# Varying a nanobody against ClpS

The surface of ClpS covered by this nanobody was formed by two helices and the loops beside them. It mixed hydrophobic side chains, including phenylalanine, methionine and leucine, with several acidic residues and some lysine. ClpS is an adapter that delivers substrates to the ATP-dependent Clp protease, and this version came from the Sinorhizobium/Ensifer group.

Target sequence: MSDDGLAAKPKLKPKPKLERPKLYKVILVNDDYTPRDFVVMVLKAVFHMSEEAGYRVMMTAHKMGVSVVVVCVRDIAETKAKEATDLAKDAGFPLMFMTEPEE

Starting nanobody (VHH): EVQLVESGGGLVQPGGSLRLSCAASGFTFNNSLSIGWVRRAPGKGEELVAYLKLSLGVTWYADSVKGRFTISADISKNTAYLQMNSLRVEDTAVYYCARYVKDPVTGEWTKYWGQGTLVTVSS

Predicted complex (target, then binder):
């Protein structure tokens, strides 16, 4: 019979250090096949941007090759990047969102 | 087996209207439905003209049909629709409803579409 009801001596654990959560960028990657207004629709639907803000993010990606969409905690960034990429794939477009750590 | 069957095409004069239907079998529409309408005109490639994603409450239309076409779905009838108004000769095409589905195990995308329904817009 394994009875561990006896109190063990206290374990001295260092207090966990409080660290700021790592933040991640969600990045829109430009492509030559996805219609511009479809990109803006994705930005509005998944990232809740206004039409005007979505257009600017889309045009930045068009001009620079990529655009930062949002910076947030890892779980949210990965979920939204996957949701946005899947929405485009669901419509048959190659549009891609990815994540990377913010420095 | 997953099937999509388009119907409602026909011959119509410019300015006329048609409503296309896309009946699904082998799976049931629910609130996560995504579906699109694609057309192929003679000698042209495939064009997505309308897209619907119910879970996000979004629709999208190609510029060539915006304001004239409306996509919708009736979950209870397992059917999607394309209402086409103010039809033009250049809308002449075979219309397909299409659905891309991601395999949850392999992650691969499979396209499902039917045999299509012919829409002819002619004087």
């Amino acid at each position: 019979m394994s009875d561990d009801g006896l109190a063990a001596k206290p374990k001295l654990k260092p207090k966990p250090k409080l660290e700021r959560p790592k933040l991640y960028k969600v990045i829109l990657v430009n492509d030559d096949y996805t219609p511009r207004d479809f990109v803006v629709m994705v930005l509005k639907a998944v990232f809740h941007m206004s039409e005007e803000a979505g257009y600017r993010v889309m045009m930045t990606a068009h001009k620079m090759g990529v655009s930062v969409v949002v910076v947030c905690v890892r779980d949210i960034a990965e979920t939204k990047a996957k949701e946005a990429t899947d929405l485009a794939k669901d419509a048959g477009f190659p549009l891609m969102f990815m994540t990377e750590p913010e420095e | 087996e997953v099937q999509l069957v388009e119907s409602g095409g026909g011959l119509v004069q410019p300015g006329g209207s048609l409503r296309l239907s896309c009946a699904a079998s082998g799976f049931t529409f629910n609130n996560s439905l995504s579906i699109g309408w694609v057309r192929r005109a003679p000698g042209k490639g495939e064009e997505l003209v309308a897209y619907l994603k119910l879970s996000l409450g979004v629709t999208w239309y190609a510029d060539s049909v915006k304001g004239r076409f409306t996509i919708s779905a009736d979950i209870s009838k397992n059917t999607a629709y394309l209402q086409m108004n103010s039809l033009r000769v250049e809308d002449t095409a075979v219309y397909y409803c299409a659905r891309y589905v991601k395999d949850p195990v392999t992650g691969e995308w499979t396209k499902y579409w039917g045999q299509g329904t012919l829409v002819t817009v002619s004087s």

All structures and effects on binding described here were predicted by a model, not measured in a laboratory. Residues are numbered sequentially along each chain, without an antibody numbering scheme.

At the start, the nanobody's CDR2 reached across both helices, from target D37 and M41 to target L87 and D90, while CDR3 lay along the stretch from target D86 to G92. Each mutant changed one nanobody residue and was compared with the baseline, meaning the best design up to that point.

1. V58->P replaced a CDR2 valine that rested against target M41. The calculation disfavored it. The proline made no consistent contact with the target, and the nanobody bound in a different pose. Proline restricts the backbone and lacks an amide hydrogen, so it may have distorted this part of CDR2.

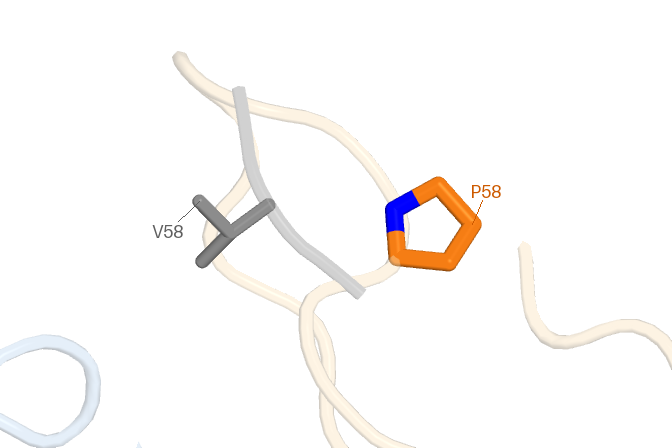
V58->P, with the old side chain in gray and the new in orange; target residues, blue in the close-ups, are too distant to appear here. Each close-up shows one of several predicted models, with close polar atoms joined by dashes; the text follows the consensus of the predictions, so the two can differ.

2. V58->I lengthened the same valine, next to target M41, by one carbon. The calculation was essentially indifferent, and valine stayed. Isoleucine kept the M41 contact and also reached target L87, which suggested that the site had room for a similar branched side chain but gained little from it.

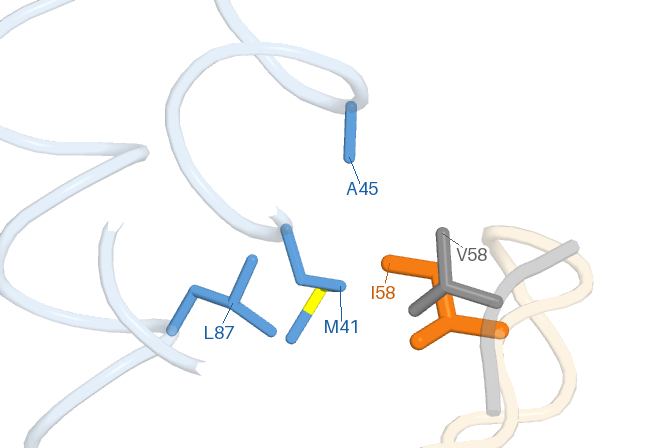
V58->I beside target M41, A45 and L87.

3. Y100->N exchanged a CDR3 tyrosine that lay over target D90, A91 and G92. This mutant was favored by the calculation and became the baseline. Asparagine stayed against D90 and formed a hydrogen bond to its backbone. Backbone groups near the end of a helix often lack partners, so a short amide probably suited this spot better than a broad ring.

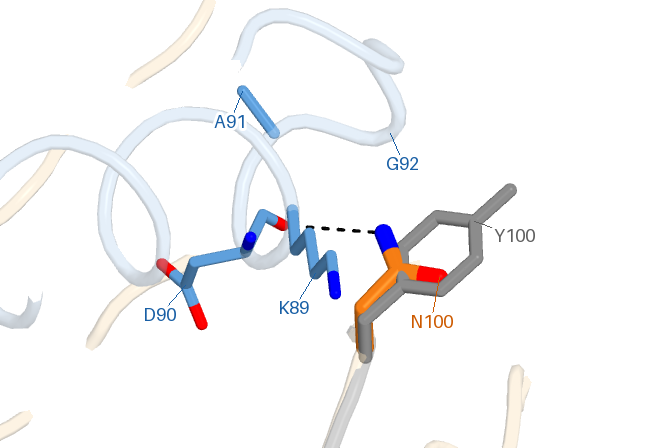
Y100->N with target residues K89 through G92.

4. N100->G removed the new side chain that bonded to the backbone of target D90. The calculation strongly disfavored the change. Glycine only grazed D90, and binder K53 lost its salt bridge to that aspartate. The missing hydrogen bond, perhaps together with a looser CDR3 backbone, was the likely cost.

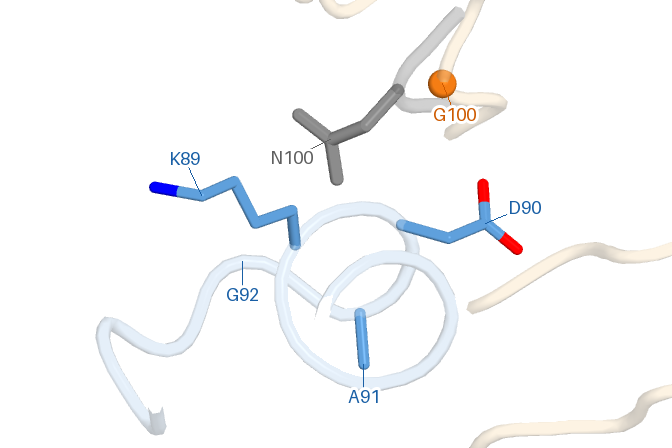
N100->G near target K89, D90, A91 and G92.

5. L56->F put an aromatic ring in place of a CDR2 leucine touching target L87. It was disfavored. Phenylalanine nevertheless reached target A45, V46 and E83 as well as L87, and binder Y51 gained contact with target F38. A rigid hydrophobic ring may have been a poor neighbor for the acidic E83, though the contacts gave no clear explanation.

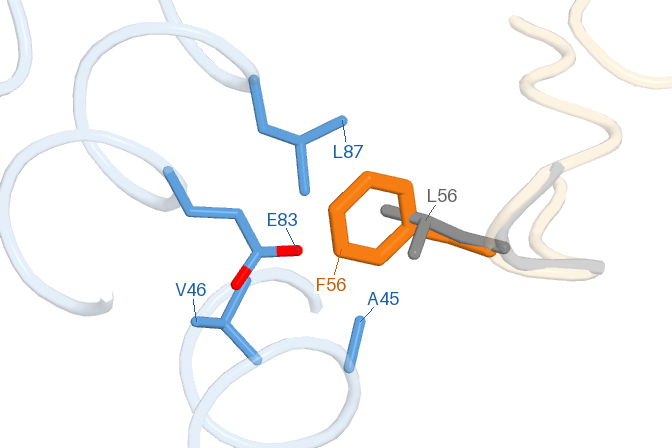
L56->F among target A45, V46, E83 and L87.

6. T59->E introduced a negative charge at a CDR2 threonine that only brushed target M41. The calculation neither favored nor disfavored it, so threonine was retained. Glutamate found no lasting partner on the target, as might be expected of a position at the margin of the interface.

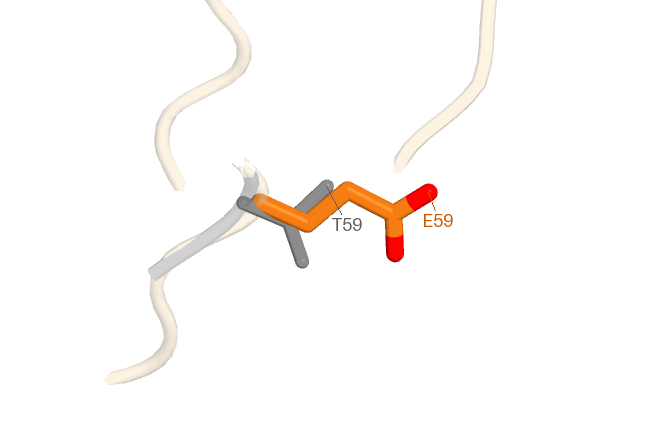
T59->E, with no target residue near enough to be drawn.

7. W109->P replaced the CDR3 tryptophan that lay across target D86, K89 and D90. This mutant was heavily disfavored. The model could not place the nanobody on the target with confidence, so no new contacts could be assigned. Losing the broad indole surface probably mattered, and proline may also have disturbed the loop.

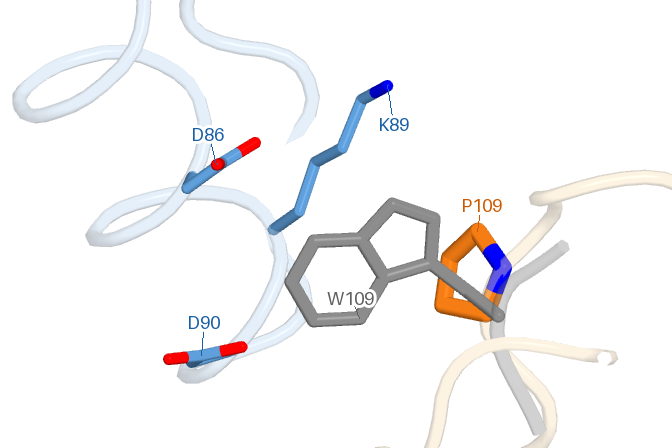
W109->P with target D86, K89 and D90.

8. W109->Y offered a smaller aromatic ring to the same patch of target D86, K89 and D90. The calculation disfavored it. Tyrosine hydrogen-bonded to D86 and still touched K89 and D90, but binder S34 and Y51 lost their hydrogen bonds to D90, and binder W60 lost contact with target F93. Tryptophan apparently helped to seat the rest of the interface.

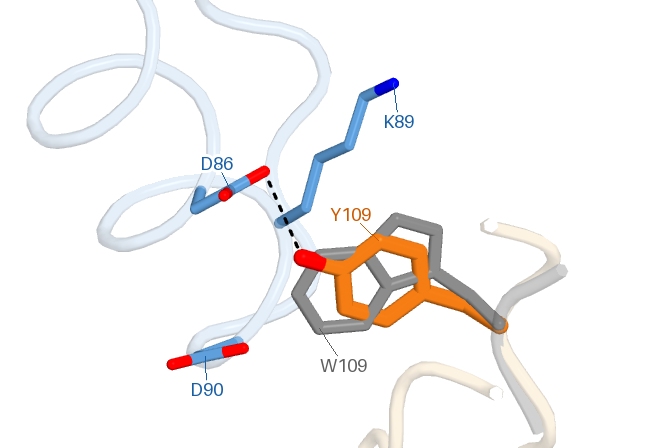
W109->Y alongside target D86, K89 and D90.

9. K53->N shortened and neutralized a CDR2 lysine that touched target L87 and formed a salt bridge with target D90. The calculation favored the mutation, and it joined N100 in the baseline. Asparagine made only glancing contact with L87 and D90, so the contacts did not explain the gain. One possibility is that confining a long, charged side chain here cost more than the salt bridge returned.

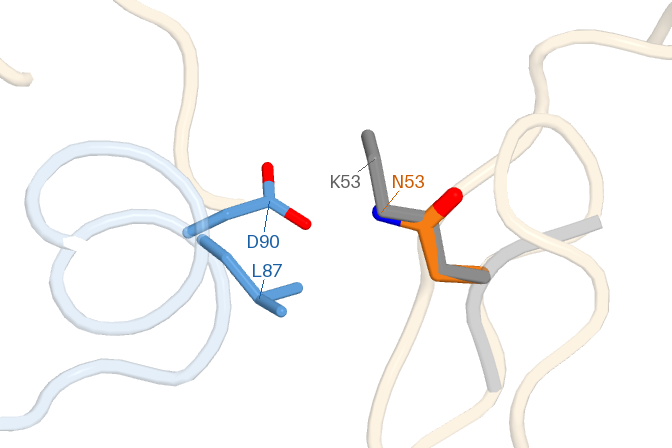
K53->N next to target L87 and D90.

10. L56->R placed a long, positively charged side chain where leucine met target L87. It was favored and was carried forward with N53 and N100. Arginine preserved the L87 contact, and binder N53 now hydrogen-bonded to target D90. A flexible chain with a charged tip may have suited this acidic neighborhood better than leucine or phenylalanine, although it formed no salt bridge.

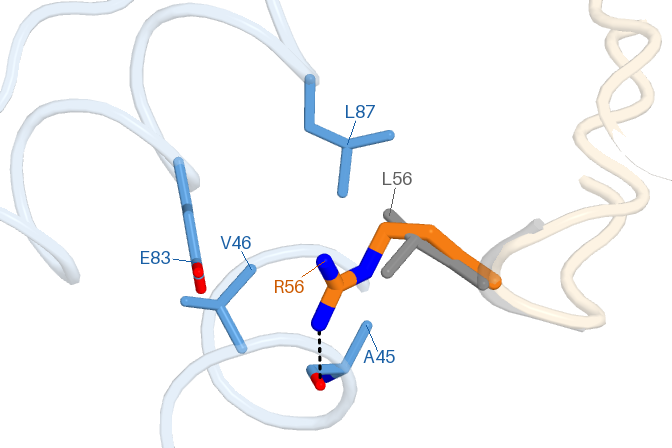
L56->R with target A45, V46, E83 and L87.

11. N100->R swapped the asparagine bonded to the backbone of target D90 for arginine. The calculation disfavored this mutant. Arginine touched target D90 and G92 without that hydrogen bond, and the pose shifted, parting binder L48 from target A91 and binder W60 from target F93. Like tyrosine, it was probably too long to make the short-range bond.

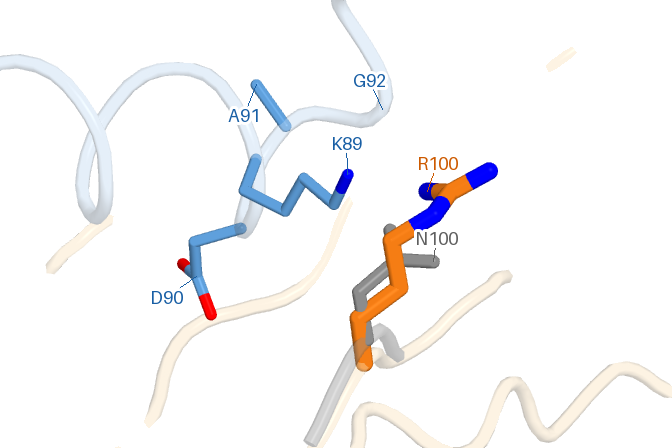
N100->R beside target residues K89 through G92.

12. K102->W replaced a CDR3 lysine that lay against target D86 and formed a salt bridge with it, while sitting near the like charge of target K82. The mutation was disfavored. Tryptophan made no stable target contact, although binder W60 picked up target M41. The salt bridge seemed to be worth more than any relief from repulsion.

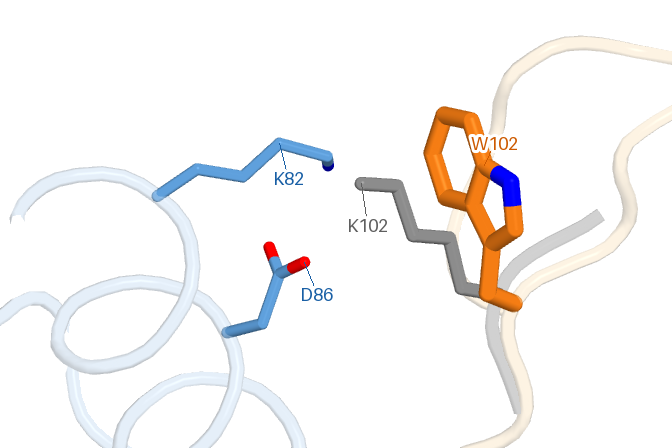
K102->W with target K82 and D86.

13. L33->F enlarged a CDR1 leucine that had no regular contact with the target. The calculation showed no real preference, and the baseline kept leucine. Phenylalanine did not engage the target either, which was presumably why the extra bulk mattered so little.

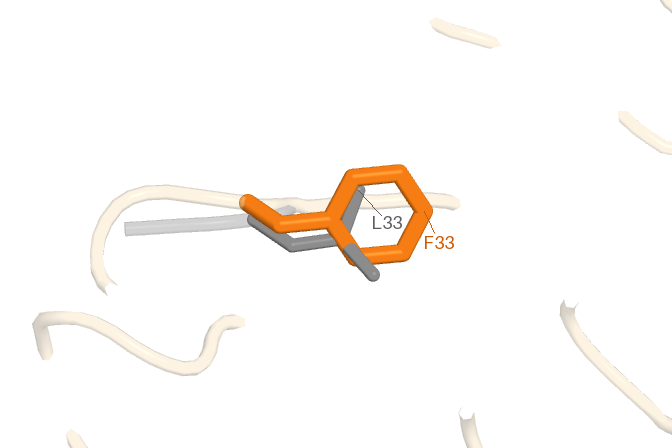
L33->F, with no target residue within drawing distance.

14. Y51->H altered a CDR2 tyrosine that lay against target L87, D90 and A91 and hydrogen-bonded to D90. It was strongly disfavored by the calculation. The nanobody adopted another pose, with histidine against target D31 and P94. The smaller, more polar ring probably could not both cover the hydrophobic patch and reach D90.

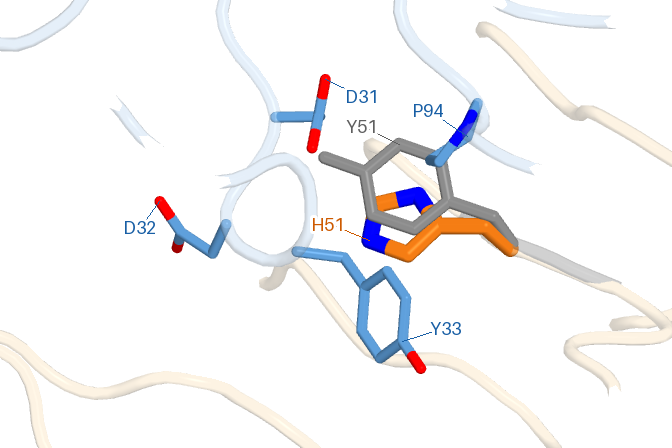
Y51->H in overlaid structures, with target D31, D32, Y33 and P94.

15. V58->K brought a positive charge to the valine position that contacted target M41. The calculation disfavored it by a wide margin. No reliable pose emerged, so the reason could only be guessed: a long, charged side chain was probably a poor match for a hydrophobic spot that accepted valine and isoleucine.

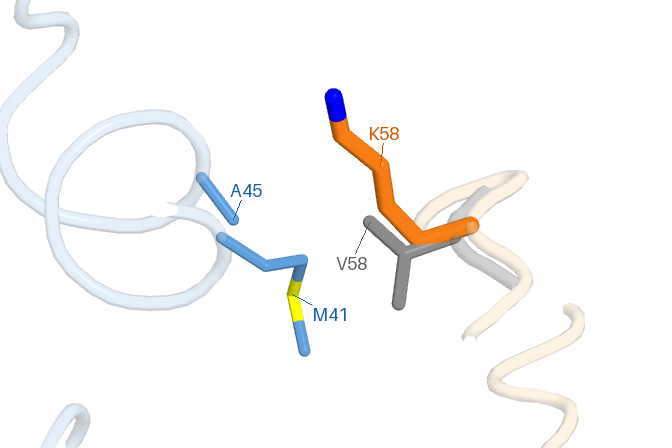
V58->K overlaid on the baseline pose, with target M41 and A45.

16. W109->D substituted a small acid for the tryptophan covering target D86, K89 and D90. This was sharply disfavored. Aspartate formed a salt bridge with K89 but no longer touched D86 or D90, while binder N53 lost its hydrogen bond to D90 and settled against target L87. The charge pair apparently could not replace the ring, and the target's nearby aspartates may have repelled the new one.

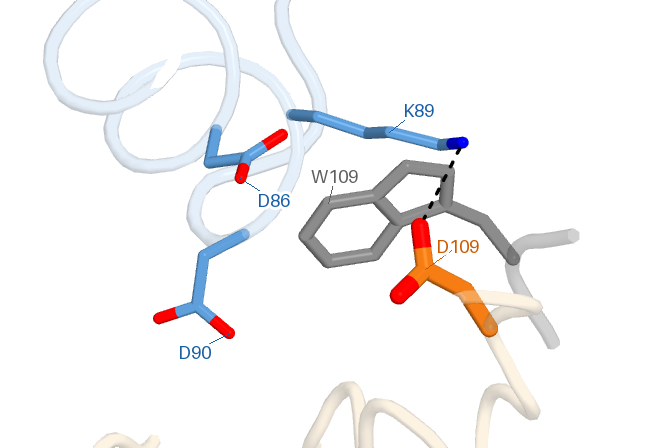
W109->D near target D86, K89 and D90.

17. W109->Q tried a neutral, polar side chain in place of the same tryptophan over target D86, K89 and D90. The calculation strongly disfavored it too. Glutamine touched only K89, and the bond from binder N53 to target D90 was again lost. Since glutamine has no charge, the missing aromatic surface looked like the shared problem.

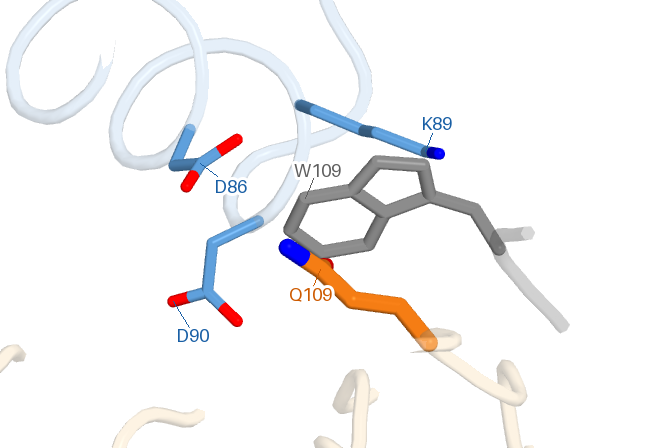
W109->Q shown with target D86, K89 and D90.

18. K102->T put a short, neutral residue in place of the lysine paired with target D86. The mutant was heavily disfavored. Threonine had no persistent target contact. Elsewhere, binder N53 gained contact with target L87, and binder W60 traded target F93 for M41. As with tryptophan here, the lost salt bridge was the likely cause, though the contacts did not clearly explain the larger penalty.

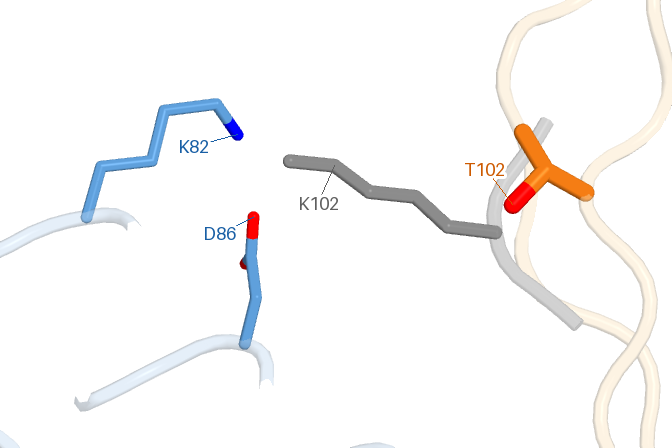
K102->T alongside target K82 and D86.

19. V58->W installed the largest side chain where valine met target M41. The calculation disfavored it strongly. The pose shifted, tryptophan lay against target I27, V29 and M98, and binder N53 lost its hydrogen bond to target D90. Being hydrophobic was apparently not enough, and the ring was probably too bulky for the original site.

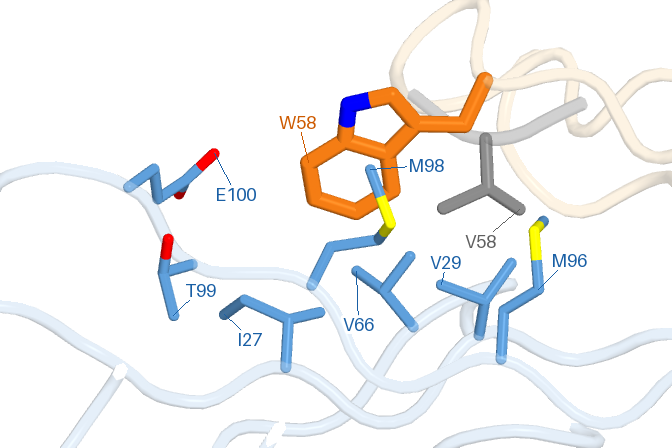
V58->W in overlaid structures, with target residues including I27, V29 and M98.

The best design overall was mutant 10, which carried Y100->N, K53->N and L56->R. The calculation favored it by a large margin over the starting nanobody, and its interface was predicted with confidence.

Final sequence: EVQLVESGGGLVQPGGSLRLSCAASGFTFNNSLSIGWVRRAPGKGEELVAYLNLSRGVTWYADSVKGRFTISADISKNTAYLQMNSLRVEDTAVYYCARNVKDPVTGEWTKYWGQGTLVTVSS

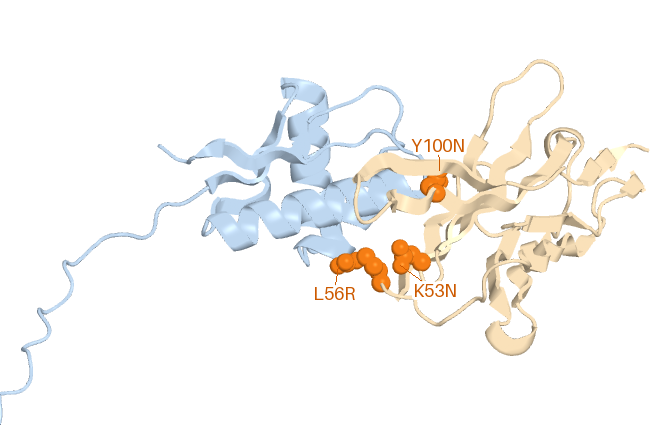
The final complex, with ClpS in pale blue, the nanobody in pale orange and the side chains that differ from the start as orange spheres.

What the predictions favored against this face of ClpS began with neutral hydrogen-bonding partners around target D90. Binder S34, Y51 and N53 all bonded to that residue, and N100 bonded to its backbone. Asparagine was preferred to lysine at binder position 53, and to tyrosine, arginine or glycine at 100. At 51, tyrosine also covered target L87 and A91, and histidine was a poor substitute.

Along the same helix, the predictions called for a broad aromatic at binder position 109, with tryptophan ahead of tyrosine and far ahead of the nonaromatic residues tried. They also preferred lysine at 102, paired with target D86, and arginine at 56, against target L87. On the other helix, target M41 was best met by a small, branched hydrophobic residue at binder position 58, either valine or isoleucine. Binder W60 and L48 covered the area around target F93, and binder K66 paired with target D37, but these positions were not varied.

The changes to avoid, in the model's view, were proline, a positive charge or a bulky ring at binder position 58, phenylalanine at 56, and the loss of Y51, N100, K102 or W109. The substitutions at peripheral positions 33 and 59 made little difference. Extra contacts or a new salt bridge did not by themselves improve predicted binding, and many of the disfavored mutants disturbed the bonds around target D90.